# Fitting a minibinder to acyl carrier protein

The surface covered by this binder was a mostly helical face of an acyl carrier protein from Bacillota, where a small hydrophobic patch lay among aspartates and glutamates. Every structure and outcome here was computed, with binding judged from models of the complex rather than from measurement.

Target sequence: MLQGGESMDAKEIYAKLNELVAEKTGGQQVAPDTNLADLGLDSLDRADVMMRIEDEFSIQFTEEEMTGIATLSDLEKCIEKKLAD

Starting minibinder, 94 residues: SDDDDREREEVREQLRFLRRIIRNFLDDQDPEQRAKIRRFLRRFIERIIRRLEDNDDEQMRRILRLLRRLHEKIERTDSFADLFEAVEEIIAVV

The predicted pose of the binder on its target:
């Protein structure tokens, strides 16, 4: 059941992000402050994940955002910002 | 219009990002990695094309035609150097 006040909360966003990252990591759950590069995700993997996020959440990232995001927490915060727009 | 100028600048930034990605992988010889890069490039160009498909501006329609030719080229060339140059040429007209 969705919580009031926002369309999606941080918990829901993290759950979806872990699903998308799990496809790249073989199913391991990832702490929010983990650097995505430490999971074997190069810049191409990150950009690909971010395009999948765009489709999932119906949002758009800028080029600067696509190159500047390093952690799952960075992604989650950026997604919240985009959804609030 | 201001909206067309802003959209053109954003497309230019996306093409610069694409150029950077291609440059980073010019020397990669691993066939699986190259196939992954091609799939990414194709999807990224499709993303830009979708953004421009509804724009009626004549300059944007010209850019769209060039992007569609680049999209076809991605699947047909073995040379990332050729793809890099093709992206450079489009940036020059955006």
């Amino acid at each position: 059941m969705l919580q009031g006040g926002e369309s999606m909360d941080a918990k829901e966003i993290y759950a979806k992000l872990n699903e998308l990252v799990a496809e790249k990591t073989g199913g391991q759950q990832v702490a929010p402050d983990t650097n995505l590069a430490d999971l074997g995700l190069d810049s191409l993997d990150r950009a690909d994940v971010m395009m999948r996020i765009e489709d999932e959440f119906s949002i758009q990232f800028t080029e600067e955002e696509m190159t500047g995001i390093a952690t799952l927490s960075d992604l989650e915060k950026c997604i919240e910002k985009k959804l609030a727009d | 219009s201001d909206d067309d100028d802003r959209e053109r600048e954003e497309v230019r930034e996306q093409l610069r990002f694409l150029r950077r990605i291609i440059r980073n992988f010019l020397d990669d010889q691993d066939p699986e990695q190259r196939a992954k890069i091609r799939r990414f490039l194709r999807r990224f160009i499709e993303r830009i094309i979708r953004r421009l498909e509804d724009n009626d501006d004549e300059q944007m329609r010209r850019i769209l035609r060039l992007l569609r030719r680049l999209h076809e080229k991605i699947e047909r060339t073995d040379s990332f150097a050729d793809l890099f140059e093709a992206v450079e040429e489009i940036i020059a007209v955006v």

In the starting model, binder helix 2 laid F40 against target L44, A47 and M51, with binder F44 also on M51. Along the same helix, K36, R43 and R47 formed salt bridges to target D45, D48 and E54, respectively. From helix 1, binder F17 rested on target E63 and T67. Each round edited the best design so far, called the reference.

Round 1. K36M/R39L ranked lower than the starting design. Binder K36 had paired with target D45 and leaned on L44, while its helix 2 neighbour R39 had no regular partner. The variant could not be placed reliably, but losing a positive charge beside an aspartate was a plausible cost.

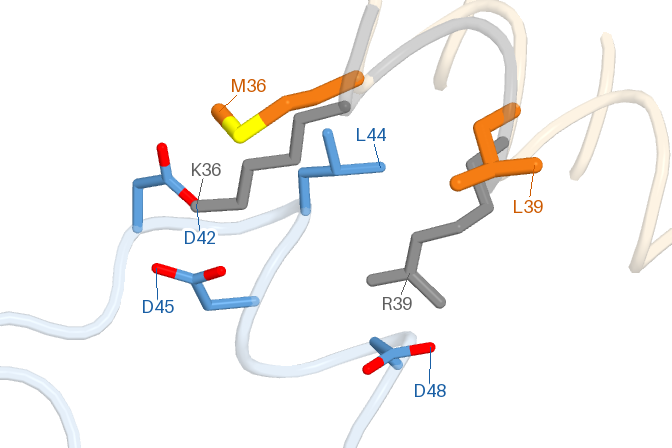
K36M/R39L beside target D42, L44, D45 and D48, with old side chains in gray, new ones in orange and target residues in blue. Here and below, any dashes link polar atoms that lie close in one sampled model; a bond that most other predictions lack is treated as absent in the text.

Round 2. R39E/F40Y left the ranking about where it was, and was not kept. The edits reversed a charge with no stable target contact and added a hydroxyl to the ring covering target L44, A47 and M51. The pose was too uncertain to show how the tyrosine fitted.

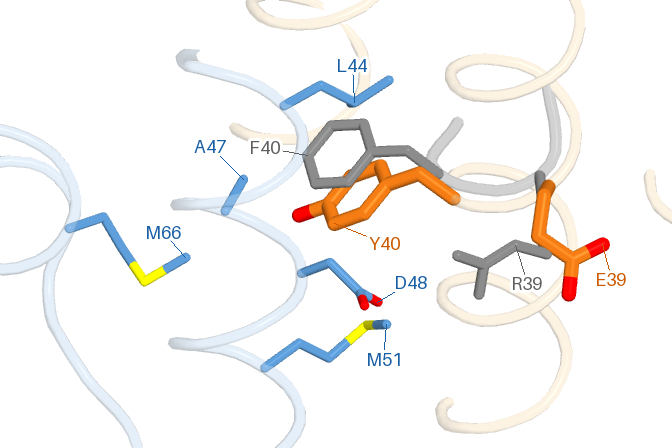
R39E/F40Y with target L44, A47, D48, M51 and M66.

Round 3. F17K/F40V was predicted to bind worse. It removed two binder rings, one from target E63 and T67 and one from the hydrophobic patch. No dependable pose emerged, though valine may have been too small to replace F40.

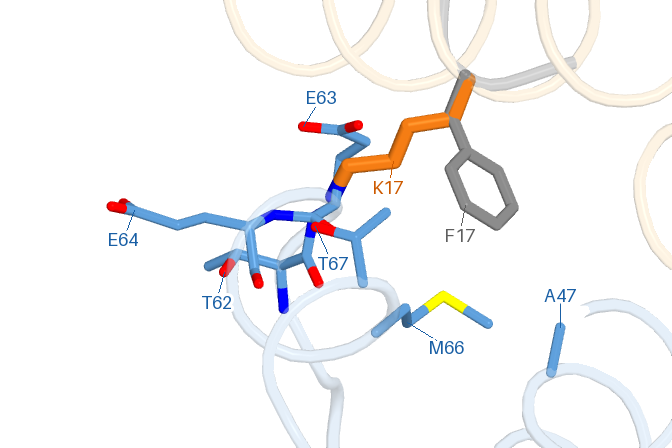
F17K laid onto the earlier design's pose, near target E63, M66 and T67.

Round 4. With K36N/F44M, the design ranked lower. Asparagine could not reproduce the salt bridge to target D45, and methionine replaced the ring on target M51. Either could have hurt, and the model was too uncertain to separate them.

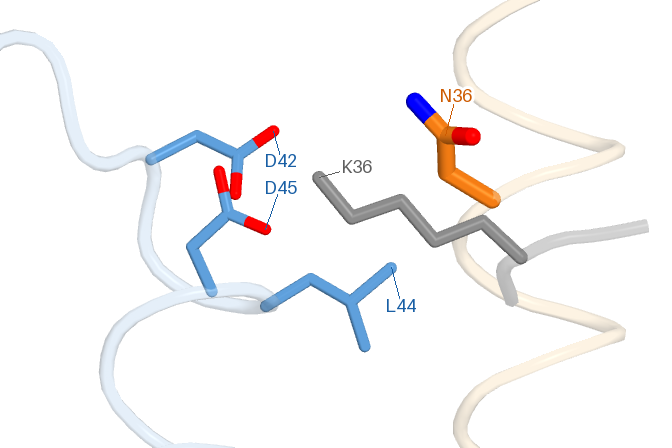
K36N beside target D42, L44 and D45.

Round 5. F17H/F40Y/R47F ranked below the reference. Binder R47 had touched target M51, paired with E54 and hydrogen-bonded to the F61 backbone. Phenylalanine can make neither polar interaction, a possible explanation, although three edits and an unreliable pose left the cause open.

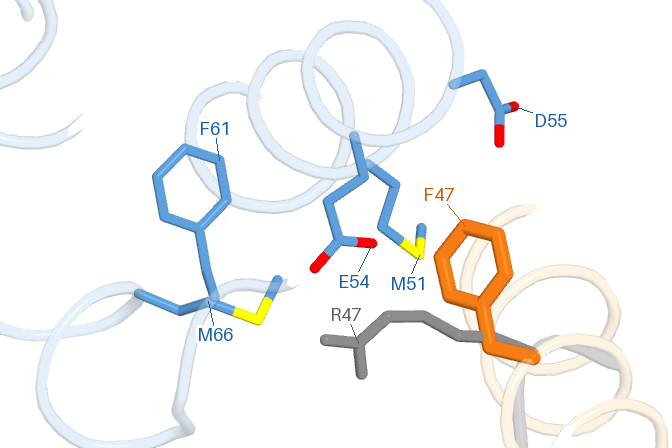
R47F laid onto the earlier design's pose, near target M51, E54, D55 and F61.

Round 6. Predicted binding worsened with I37L/F40M. Binder I37 had only grazed target L44, whereas F40 had spanned the hydrophobic patch. That made the lost ring the likelier cause, though there was no trustworthy pose to check.

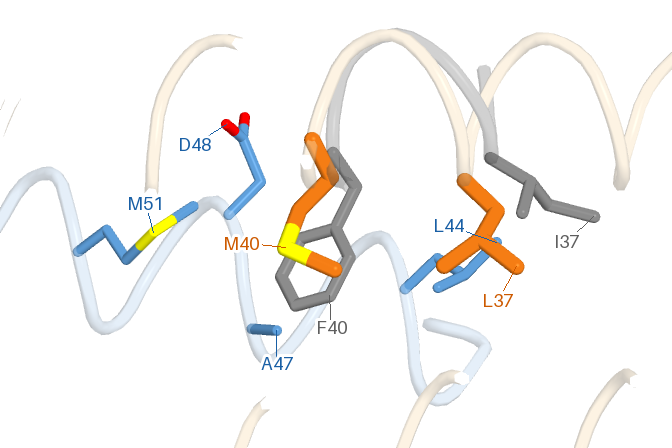
I37L/F40M with target L44, A47, D48 and M51.

Round 7. F17V/F44Y ranked far higher and became the reference. Binder V17 lay against target E63 and M66 instead of E63 and T67, while Y44 stayed on target M51. Binder R47 lost its backbone hydrogen bond, but E10 and E13 gained bonds to target Q60 and the E63 backbone. The smaller valine may have let helix 1 settle closer, though neither edit was tested alone.

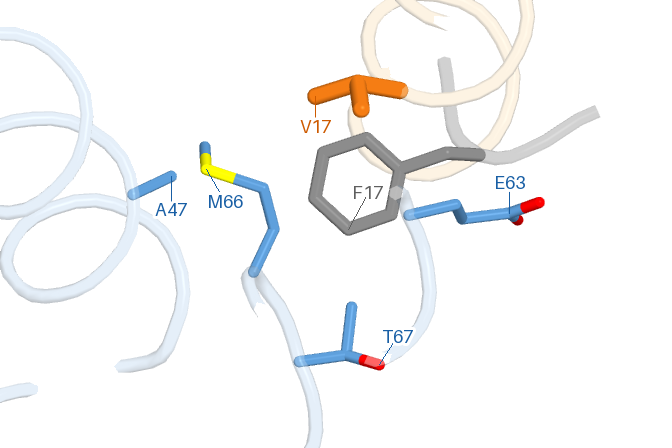
F17V among target A47, E63, M66 and T67.

Round 8. R16K/I37V was predicted to bind better and was carried forward. On helix 1, K16 rested against target E63, which the arginine had hardly reached, and binder N24 gained a hydrogen bond to target S43. Binder V37 remained on target L44. Binder K36 lost its salt bridge to target D45, however, so the contacts only partly explained the gain.

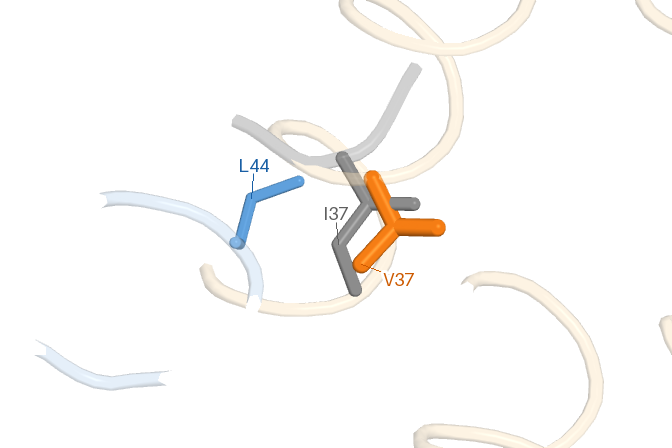
I37V next to target L44.

Round 9. R43K/R47Y ranked far lower. Binder K43 preserved the salt bridge to target D48, but Y47 exchanged salt bridges to target E54 and D55, and contact with M51, for a hydrogen bond to Q60. Leaving that acidic pair without its positive partner was the likelier problem.

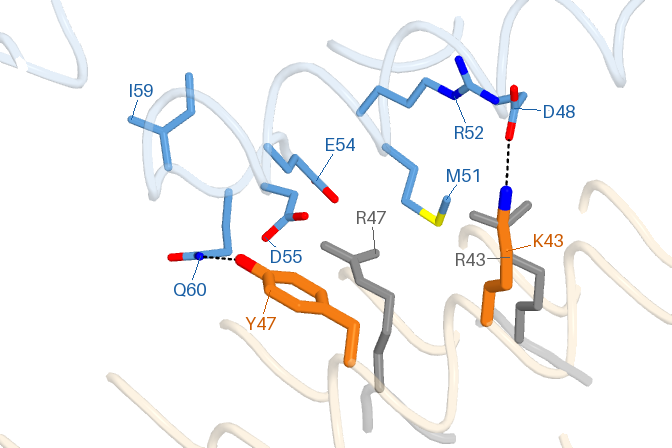
R43K/R47Y with target D48, M51, E54, D55 and Q60.

Round 10. F25Y/K36R/R47K ranked higher, giving a new reference. On helix 1, Y25 kept the ring on target L44 and added hydrogen bonds to target S43 and the L44 backbone. Binder R36 bridged target D42 and D45, where the lysine had merely brushed L44, and K47 retained the salt bridges to target E54 and D55. The added polar contacts probably helped, though no edit was isolated.

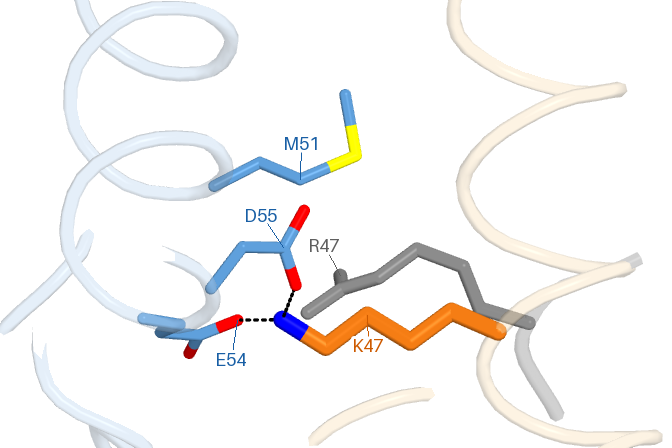
R47K beside target M51, E54 and D55.

Round 11. Q29E/A35E made no clear difference to the ranking. Binder position 29, in a loop, and position 35, on helix 2, had no lasting contact with the target before or after, which probably explained why the extra negative charge was tolerated.

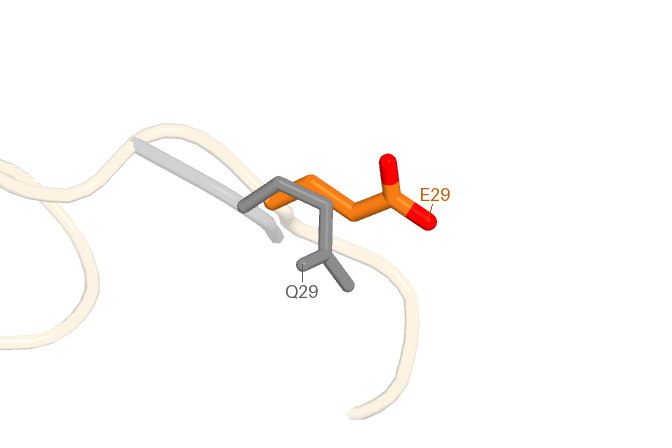
Q29E, with no target residue close enough to draw.

Round 12. E10K/V37Y ranked level with the reference, which stayed in place. Binder K10 added a backbone hydrogen bond at target Q60, and Y37 made fuller contact with target L44. Meanwhile binder Y25 stopped packing against that leucine and I21 left target A47, so gains and losses may have cancelled.

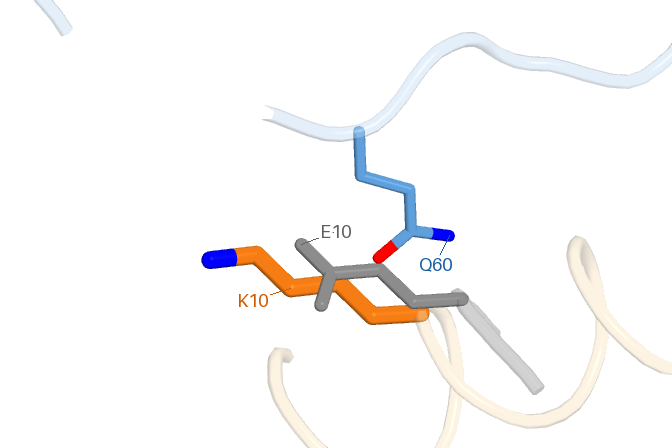
E10K next to target Q60.

Round 13. E13N/V37T/K47Y was predicted to bind far worse. Binder N13 lost the hydrogen bond to the target E63 backbone, while T37, like the valine, only skimmed target L44. Binder Y47 hydrogen-bonded to target E54 but could not form the salt bridges to E54 and D55. As in round 9, the missing charge was a likely contributor.

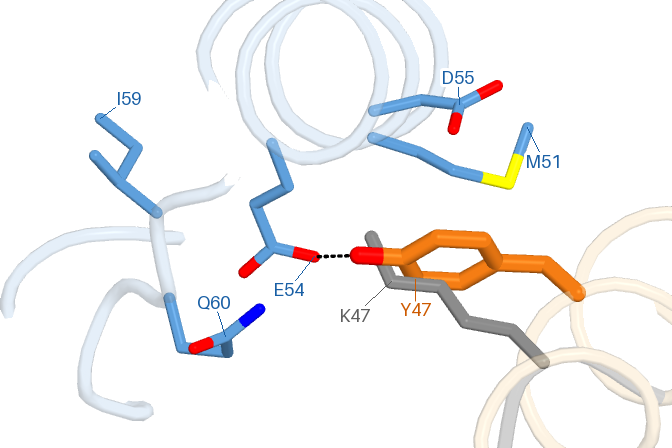
K47Y among target M51, E54, D55, I59 and Q60.

Round 14. V17N/R43Y fell far below the reference. Binder Y43 had no consistent partner, whereas the arginine had paired with target D48 and lain on M51. Binder N17 put a polar amide against target M66 and lost E63, as did the salt bridge from binder R20. Both edits could have contributed.

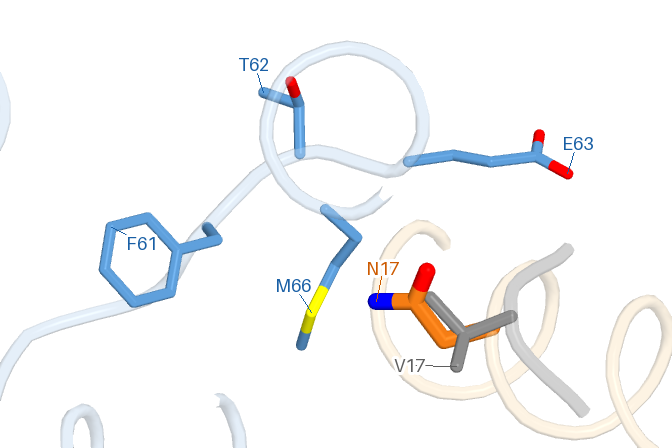
V17N with target F61, T62, E63 and M66.

Round 15. After Q14K/N24E/Q33M, the ranking was essentially unchanged, and the edits were dropped. Binder K14 gained a salt bridge to target E54, E24 kept the hydrogen bond to target S43, and M33 stayed at the fringe near target D42. Hydrogen bonds lost by binder Y25 and R51 may have offset the new charge pair.

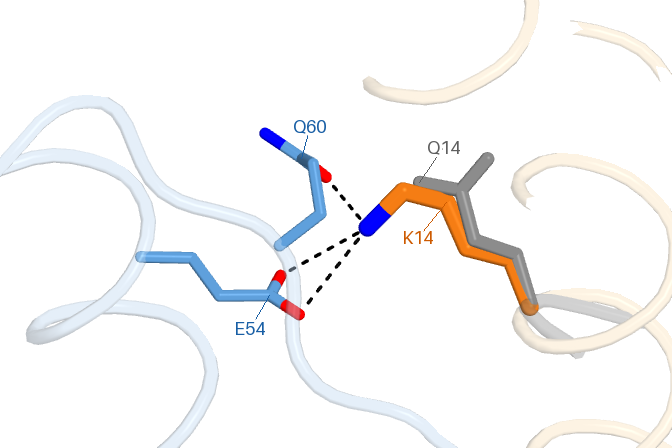
Q14K beside target E54 and Q60.

Round 16. R36K/K47Y ranked far lower. Binder K36 kept the arginine's contacts with target D42, D45 and L44, while Y47 lay against target E54 and D55 without salt bridges. This pointed strongly to the charge at binder position 47, although the tyrosine still came with a second edit.

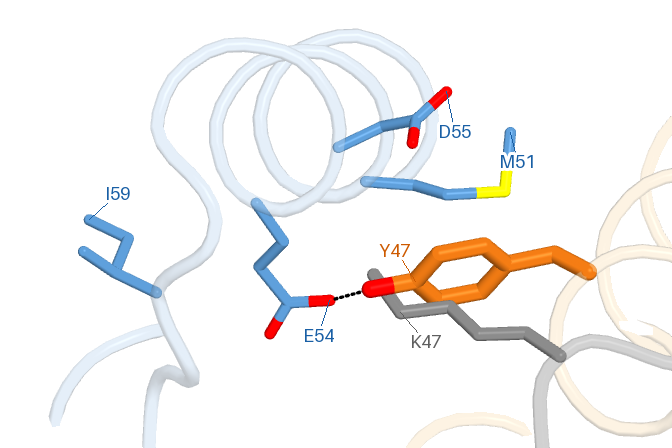
K47Y with target M51, E54, D55 and I59.

Round 17. Q14M/Q33T was predicted to bind about as well as the reference and was not adopted. Binder M14 still touched target Q60 but gave up its hydrogen bond, while binder Y44 gained one to the same residue, perhaps compensating. Binder T33 remained peripheral.

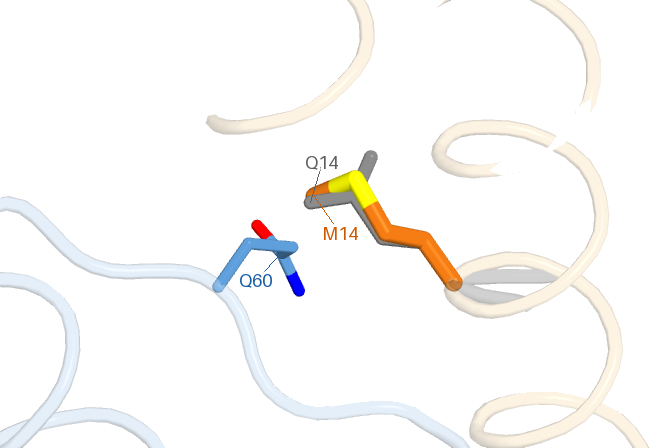
Q14M next to target Q60.

Round 18. E13I/R36S ranked lower. Binder I13 stayed on target T62 and removed a negative charge close to target E63, but lost the hydrogen bond to that residue's backbone. The short, neutral S36 gave up the salt bridges to target D42 and D45. Either loss could account for the decline.

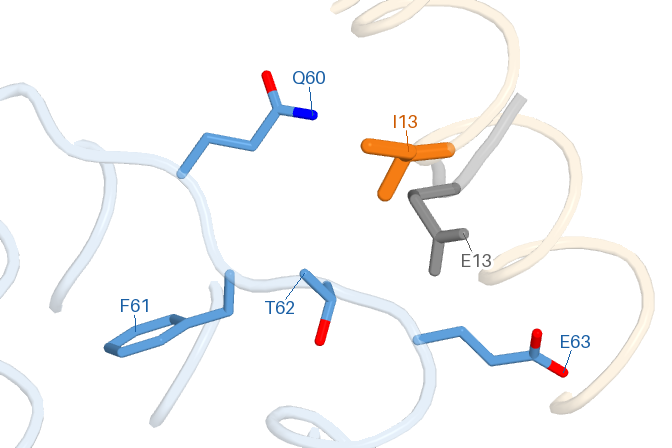
E13I among target Q60, F61, T62 and E63.

The best design was the reference from round 10, carrying R16K/F17V/F25Y/K36R/I37V/F44Y/R47K. It ranked far higher than the start, and its interface was predicted with confidence.

Final sequence: SDDDDREREEVREQLKVLRRIIRNYLDDQDPEQRARVRRFLRRYIEKIIRRLEDNDDEQMRRILRLLRRLHEKIERTDSFADLFEAVEEIIAVV

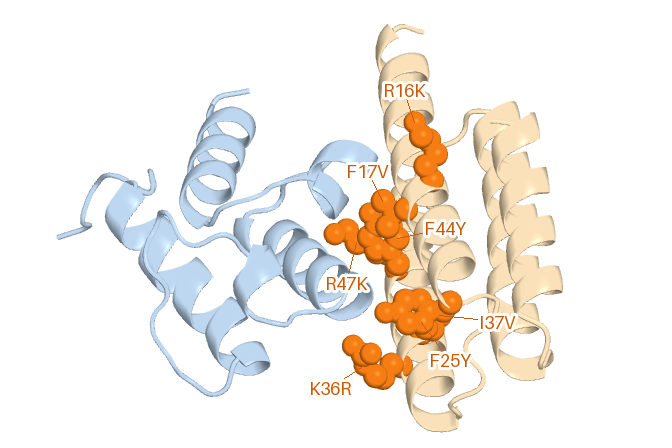
The whole final complex, with the target in pale blue, the binder in pale orange and side chains that differ from the start as orange spheres.

Against this target, the predictions favored a hydrophobic centre flanked by positive charges. Aromatic binder residues F40 and Y44 together covered target L44, A47, M51 and M66, supported by a compact V17 and by I21. Along binder helix 2, R36 met target D42 and D45, R43 met target D48, and K47 met target E54 and D55. Helix 1 supplied further polar contacts: binder N24 and Y25 hydrogen-bonded to target S43, binder E13 reached the target E63 backbone, and binder R20 paired with that glutamate's side chain.

The clearest predicted preference, though drawn from combined edits, was for lysine or arginine at binder position 47, since every variant with an aromatic there ranked lower. The predictions likewise argued against neutral residues at binder positions 36 and 43, polar ones at 17, and giving up the ring at 40.